User: The target is an RcnB family protein from Ramlibacter algicola.

Target sequence: MHVPHGPEFRRGARLPHELRARPYVVGNWRAYHLAPPRRGYEWVQVGPDFVLTAIGSGVIATVVLR

Starting binder: SPEEVAALIEAVTIRVLRMILPYFPEDKKAELRDEKKLEEQFPDLAADVRAYLEGEGVPEAQVEAHLRSLERLVRSGRLFRIVREALR

Predicted structure:
């Protein structure tokens, strides 16, 4: 099936810096039943989806589609 | 960039449509396969998207961004094809 838009999030890609600030950065990850972020990483929420990203670089490590 | 962010928000909005539309009642799905009826029903569709996002705990500022993205899709004429593909 052809998808009109490319993949939303990819491991290894860089998340735009605008999404690495409020209201996208997730401090209360426990409330969303997410695993604790690894040292040097933070959770970012875009809609129902979550992306674990390296602080600073914004490189995506993990994608959780909800 | 603002353009990259808008594209990501739109992509997620489209994914939300793909997730919720198959669970609509069959008579509702039939209406959404007609472009004029889709446009007439847009406020109800937007309300369904909002309800889903709120139920998933999405912050209100993000919910509003997704609804603006959805409105751009209907105004640009792109929403109909997306809905048709989601209901295929």
């Amino acid at each position: 099936m052809h998808v009109p838009h490319g993949p939303e999030f990819r491991r290894g890609a860089r998340l735009p810096h605008e999404l690495r600030a409020r209201p996208y950065v997730v401090g209360n990850w426990r409330a969303y039943h997410l695993a604790p972020p690894r040292r040097g990483y933070e959770w970012v929420q875009v809609g129902p989806d979550f992306v674990l990203t390296a602080i600073g670089s914004g490189v995506i490590a993990t994608v959780v589609l909800r | 960039s603002p353009e990259e962010v808008a594209a990501l928000i739109e992509a997620v909005t489209i994914r939300v449509l793909r997730m919720i539309l198959p669970y609509f009642p069959e008579d509702k799905k039939a209406e959404l396969r007609d472009e004029k009826k889709l446009e007439e029903q847009f406020p109800d569709l937007a309300a369904d998207v909002r309800a889903y996002l709120e139920g998933e705990g999405v912050p209100e500022a993000q919910v509003e961004a997704h609804l603006r993205s959805l409105e751009r899709l209907v105004r640009s004429g792109r929403l109909f094809r997306i809905v048709r593909e989601a209901l295929r």

All structures and binding outcomes here are computed, with no measurements behind them.

Is the binder variant E10→Q/R18→E/E56→F predicted to bind more tightly or more loosely than the starting design?

Advisor: Much more loosely. Binder E56, in helix 3, rests against target P48, while E10 and R18 make no lasting contact. The variant has no reliable binding pose, and the loss can't be assigned to any one mutation. The starting sequence remains the working design.

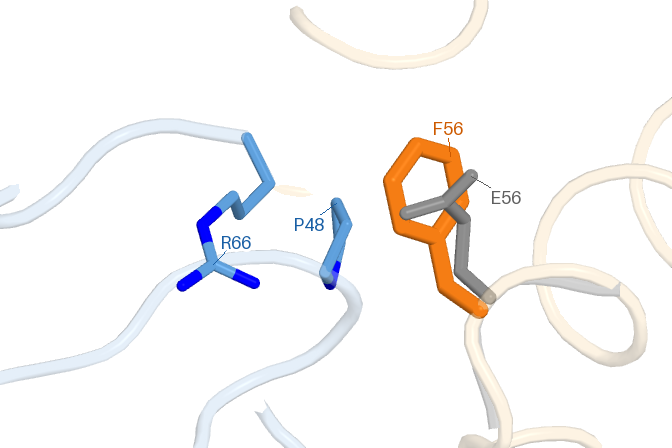
E56→F near target P48 and R66, overlaid on the earlier pose, with the old side chain gray, the new one orange and target residues blue. Dashes in these pictures mark polar contacts in a single prediction; the discussion ignores those that don't recur across predictions.

User: Say whether R15→S raises predicted binding.

Advisor: It doesn't; it lowers it sharply. Binder R15, in helix 1, forms a salt bridge with target D49 and lies against target L65. Serine has neither the charge nor the reach for this, which probably explains why the model can no longer place the binder with confidence.

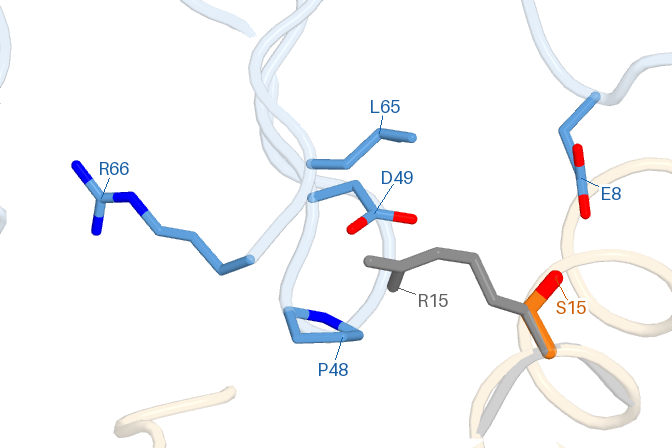
R15→S overlaid on the earlier pose, near target D49, L65 and R66.

User: Is Q62→V a predicted upgrade or downgrade?

Advisor: A large downgrade. From helix 4, binder Q62 leans on target Y24 and hydrogen bonds to the backbone of target Q45 and G47. Valine's side chain can't form such bonds, a likely reason no clear pose emerges.

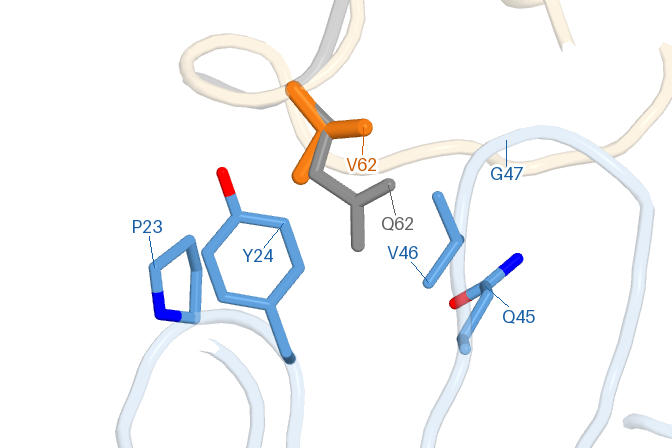
Q62→V overlaid on the earlier pose, near target Y24, Q45 and G47.

User: True or false: R15→F would outperform the working design in the predictions.

Advisor: False, it would fall far short, with no dependable pose. Phenylalanine offers bulk that might cover target L65, but no charge for target D49. Together with the serine result, this suggests that the salt bridge matters.

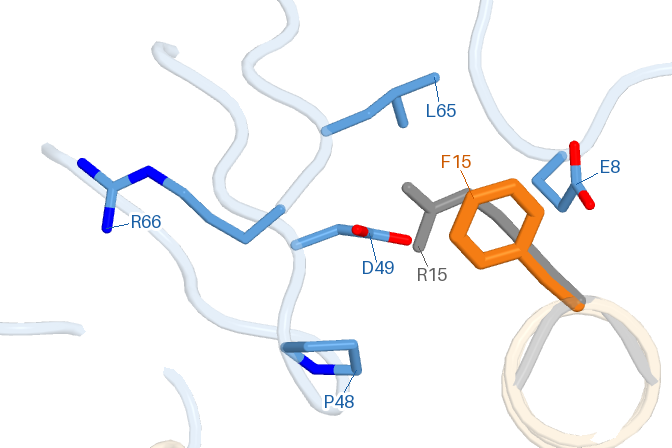
R15→F overlaid on the earlier pose, near target P48, D49 and L65.

User: If we make L8→E/R78→H/R88→L, do we lose predicted affinity?

Advisor: Yes, it falls steeply, and the binder's placement becomes uncertain. Binder L8, in helix 1, sits against target F9, whereas R78 and R88 have no persistent contact. A carboxylate beside that aromatic ring is a plausible culprit, though this variant doesn't isolate it.

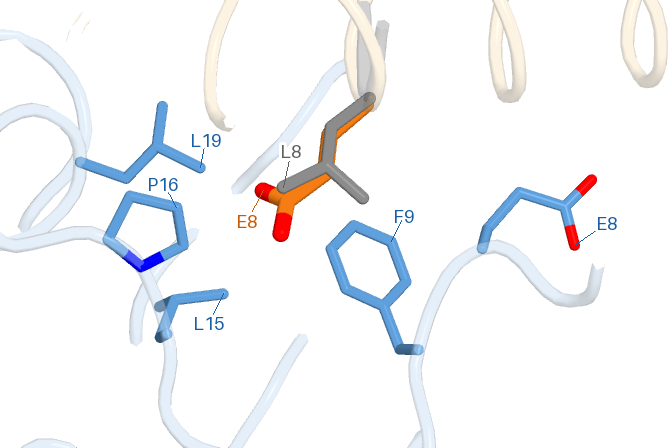
L8→E overlaid on the earlier pose, near target F9, P16 and L19.

User: Is E4→R/Q62→W/E85→W a tighter or a looser binder in the model?

Advisor: Far looser, with no convincing pose. Binder E4 touches target P16, and E85 has no regular partner. A bulky tryptophan at 62 is unlikely to reproduce glutamine's bonds to the target backbone, but the other mutations may contribute too.

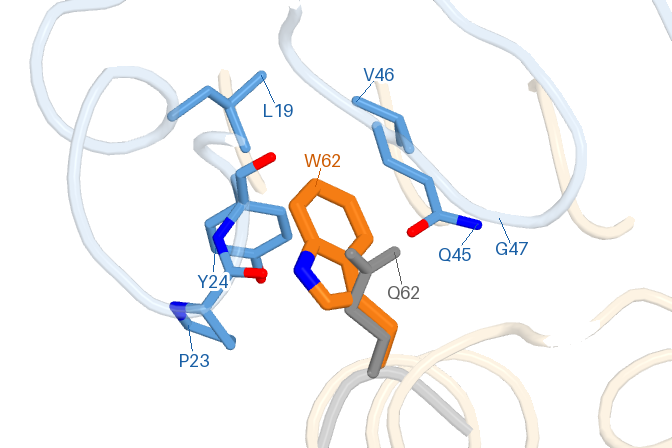
Q62→W overlaid on the earlier pose, near target Y24, Q45 and G47.

User: Say whether E4→W/R18→F/G57→A improves computed binding.

Advisor: It doesn't; it weakens it greatly. The variant alters binder E4 beside target P16, the unengaged R18, and the loop residue G57, whose backbone hydrogen bonds to target Y32. No trustworthy pose remains, and the contacts don't reveal which mutation is responsible.

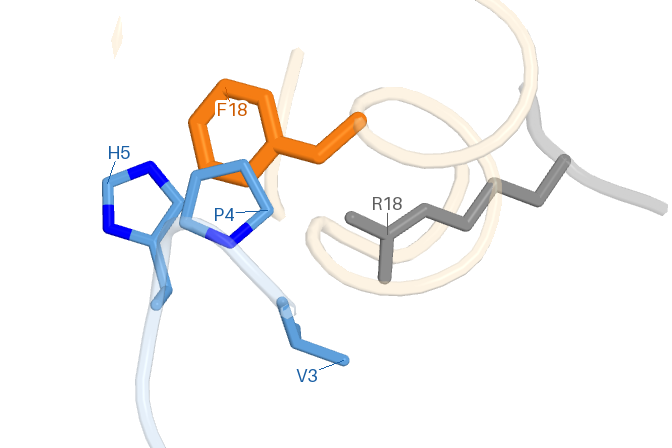
R18→F overlaid on the earlier pose, near target V3, P4 and H5.

User: Does the model make Q62→M an upgrade or a downgrade?

Advisor: A severe downgrade, again without a settled pose. Methionine is close to glutamine in size and might still reach target Y24, but it lacks the amide. Filling the space seems insufficient without the hydrogen bonds to target Q45 and G47.

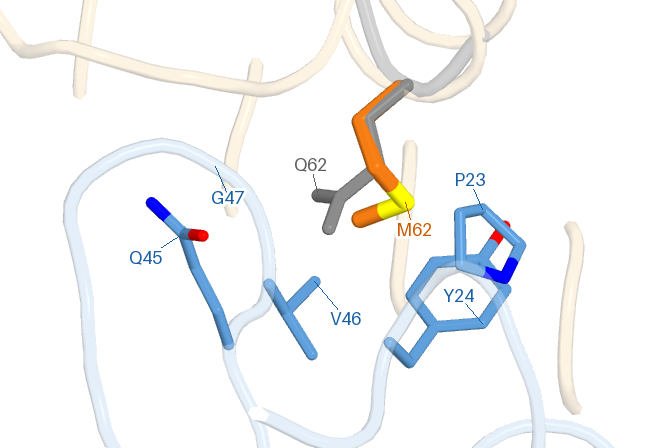
Q62→M overlaid on the earlier pose, near target Y24, Q45 and G47.

User: True or false: L8→N is predicted to beat the working design.

Advisor: False, it does far worse, and its pose is unresolved. Asparagine is roughly leucine's size but polar, so this single mutation suggests that target F9 needs a hydrophobic partner.

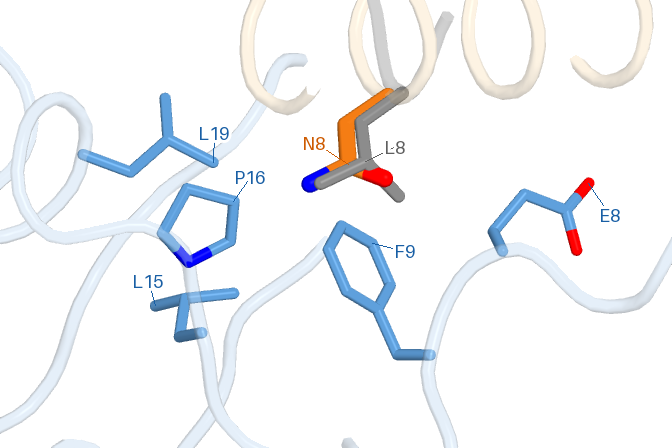
L8→N overlaid on the earlier pose, near target F9, P16 and L19.

User: Does R15→S/Q41→S/V74→H cost us predicted affinity?

Advisor: Yes, a great deal, and no firm pose is found. Binder Q41 and V74 don't consistently touch the target. R15→S removes the bridge to target D49 and is very damaging alone, so we learn little about the other two mutations. The working design is still the starting one.

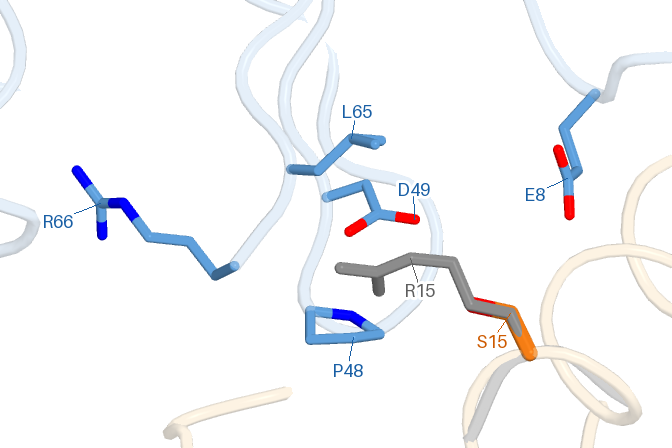
R15→S overlaid on the earlier pose, near target D49, L65 and R66.

User: Is G57→H expected to bind more tightly or more loosely?

Advisor: More tightly, and it becomes the working design. Binder H57 keeps glycine's backbone hydrogen bond to target Y32, and elsewhere binder Y52 gains a hydrogen bond to the backbone of target R66. Histidine is less flexible than glycine and may steady the loop, though the unchanged local contact doesn't itself explain the gain.

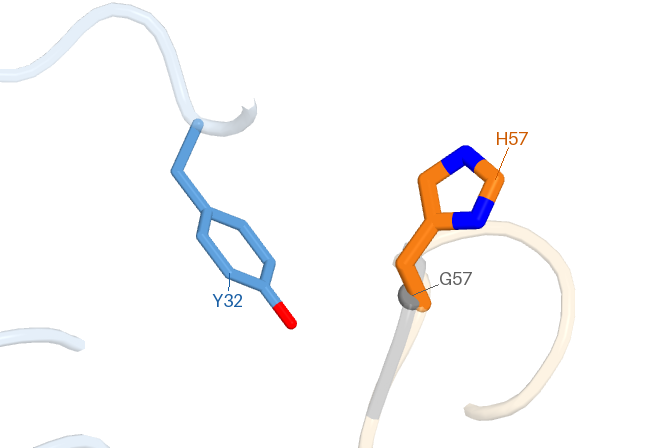
G57→H beside target Y32.

User: Say whether adding L8→A/F24→L/Q62→R raises predicted binding.

Advisor: It doesn't; binding drops heavily and the pose is in doubt. In the working design, binder L8 nestles among target P7, E8, F9 and P16, a space alanine would fill poorly. Arginine at 62 can donate hydrogen bonds, but with a different reach and geometry from glutamine. Either could be costly, and an effect of F24→L, away from the contacts, can't be excluded.

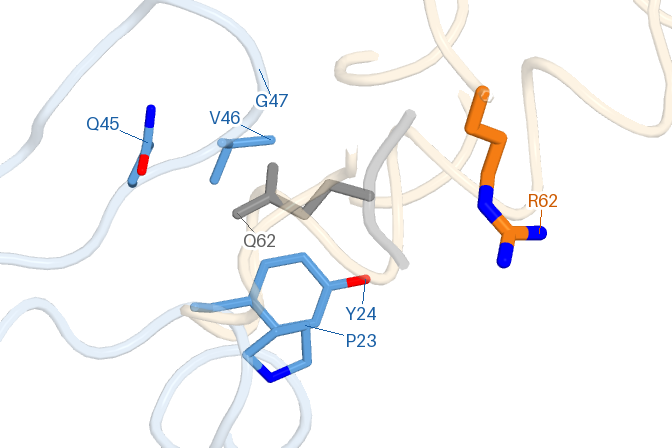
Q62→R overlaid on the earlier pose, near target Y24, Q45 and G47.

User: For computed binding, is I14→R an upgrade or a downgrade?

Advisor: A major downgrade, leaving no reliable pose. Binder I14 has no stable contact with the target, so lost contacts don't explain this. The charged replacement might disturb how helix 1 sits within the binder.

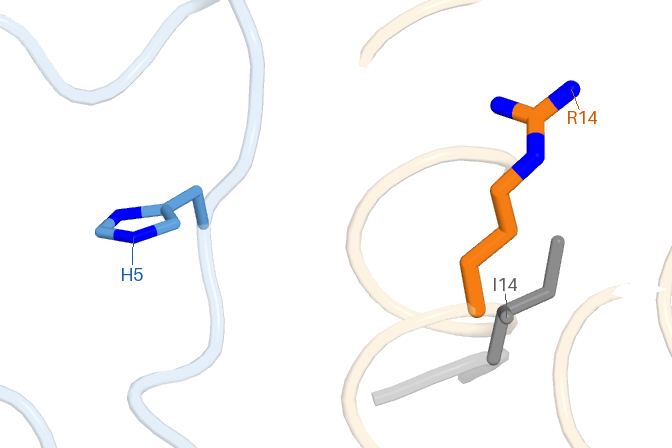
I14→R near target H5.

User: True or false: L8→I would outperform the working design in the model.

Advisor: True, and it is carried forward alongside H57. Binder I8 keeps the contacts with target E8, F9 and P16, gives up P7 and reaches L19. Isoleucine is still hydrophobic, and its branching may fit this patch better. Elsewhere, binder R15 gains a hydrogen bond to the backbone of target R66, while binder E4 comes close to the like-charged target E8.

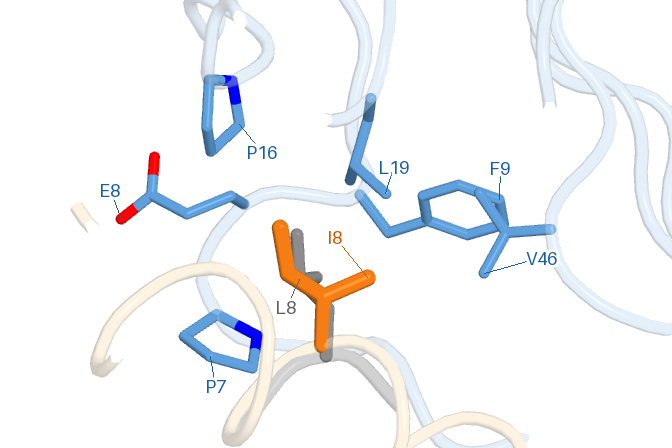
L8→I among target E8, F9, P16 and L19.

User: If we make I8→A/R15→S/I20→V, does predicted affinity suffer?

Advisor: Yes, badly, and the binder has no well-defined placement. Alanine shrinks the side chain facing target F9, P16 and L19, and serine can't bridge to target D49. Binder I20 has no regular target contact. R15→S may account for the loss by itself, so the others' shares are unknown.

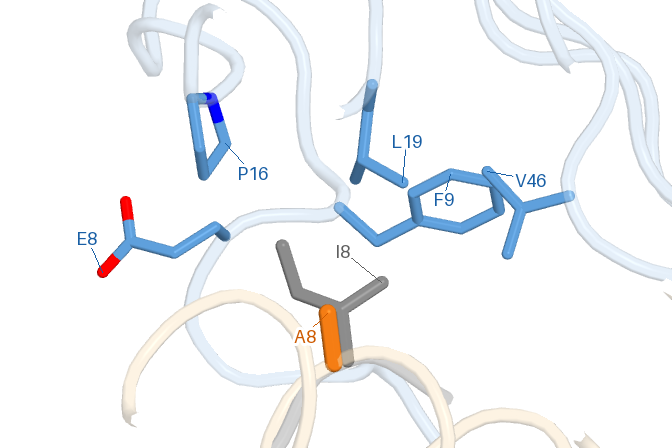
I8→A overlaid on the earlier pose, near target F9, P16 and L19.

User: Is M19→R/E56→A/S69→A a tighter or a looser binder by prediction?

Advisor: Much tighter, and it becomes the working design. Like the methionine it replaces in helix 1, binder R19 lies along target R66, but it adds a salt bridge to target D49. Binder E56 rested against target P48, whereas A56 only grazes target Y32, Q45 and P48. Position 69 has no lasting contact before or after.

Elsewhere, binder Q62 gains a hydrogen bond to the backbone of target P23, and binder E4 no longer sits close to target E8. Binder R15 loses its contacts with target L65 and R66 but keeps D49. The new salt bridge is an appealing explanation, although no variant separates the three mutations.

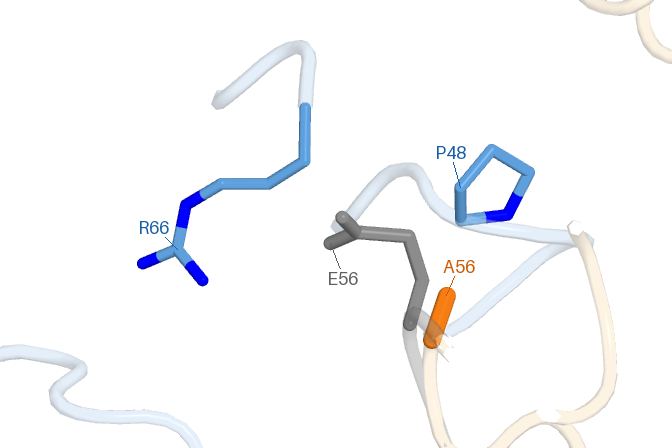
E56→A near target P48 and R66.

User: Which design is best overall?

Advisor: This latest one, which carries L8→I/M19→R/E56→A/G57→H/S69→A. It is predicted to bind far better than the starting design, with a confidently modelled interface.

Final binder: SPEEVAAIIEAVTIRVLRRILPYFPEDKKAELRDEKKLEEQFPDLAADVRAYLEGAHVPEAQVEAHLRALERLVRSGRLFRIVREALR

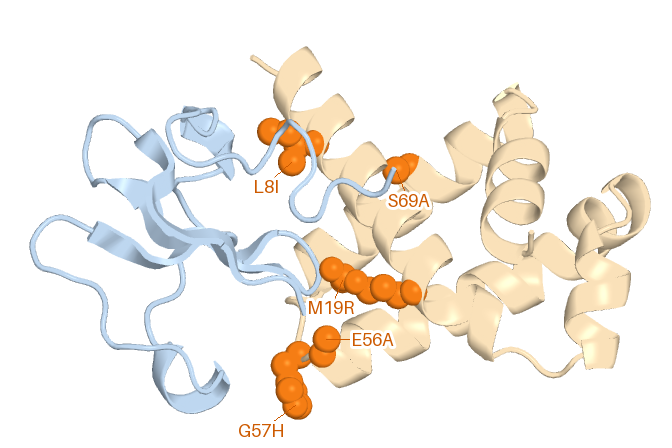
The whole final complex, with the target pale blue, the binder pale orange and side chains that differ from the start as orange spheres.

User: What does this target want from a binder?

Advisor: The predictions favor a substantial hydrophobic side chain at binder position 8, against target F9, P16 and L19, with isoleucine ahead of leucine. They favor arginine at 15 to pair with target D49, and the best design adds another at 19. At 62 they favor glutamine, whose amide suits the exposed target backbone around Q45 and G47. Histidine is preferred to glycine at 57, beside target Y32.

Binder V5, V12 and V16 add hydrophobic contact with target L19, V46 and P48 respectively, while binder Y52, V58 and H66 gather around target G47 and P48. None of these is varied, so their importance is inferred from the structure alone.

The predictions argue against polar residues at 8, giving up the positive charge at 15, replacing the amide at 62 with a hydrophobic side chain, and putting arginine at 14, even though that position makes no lasting contact with the target.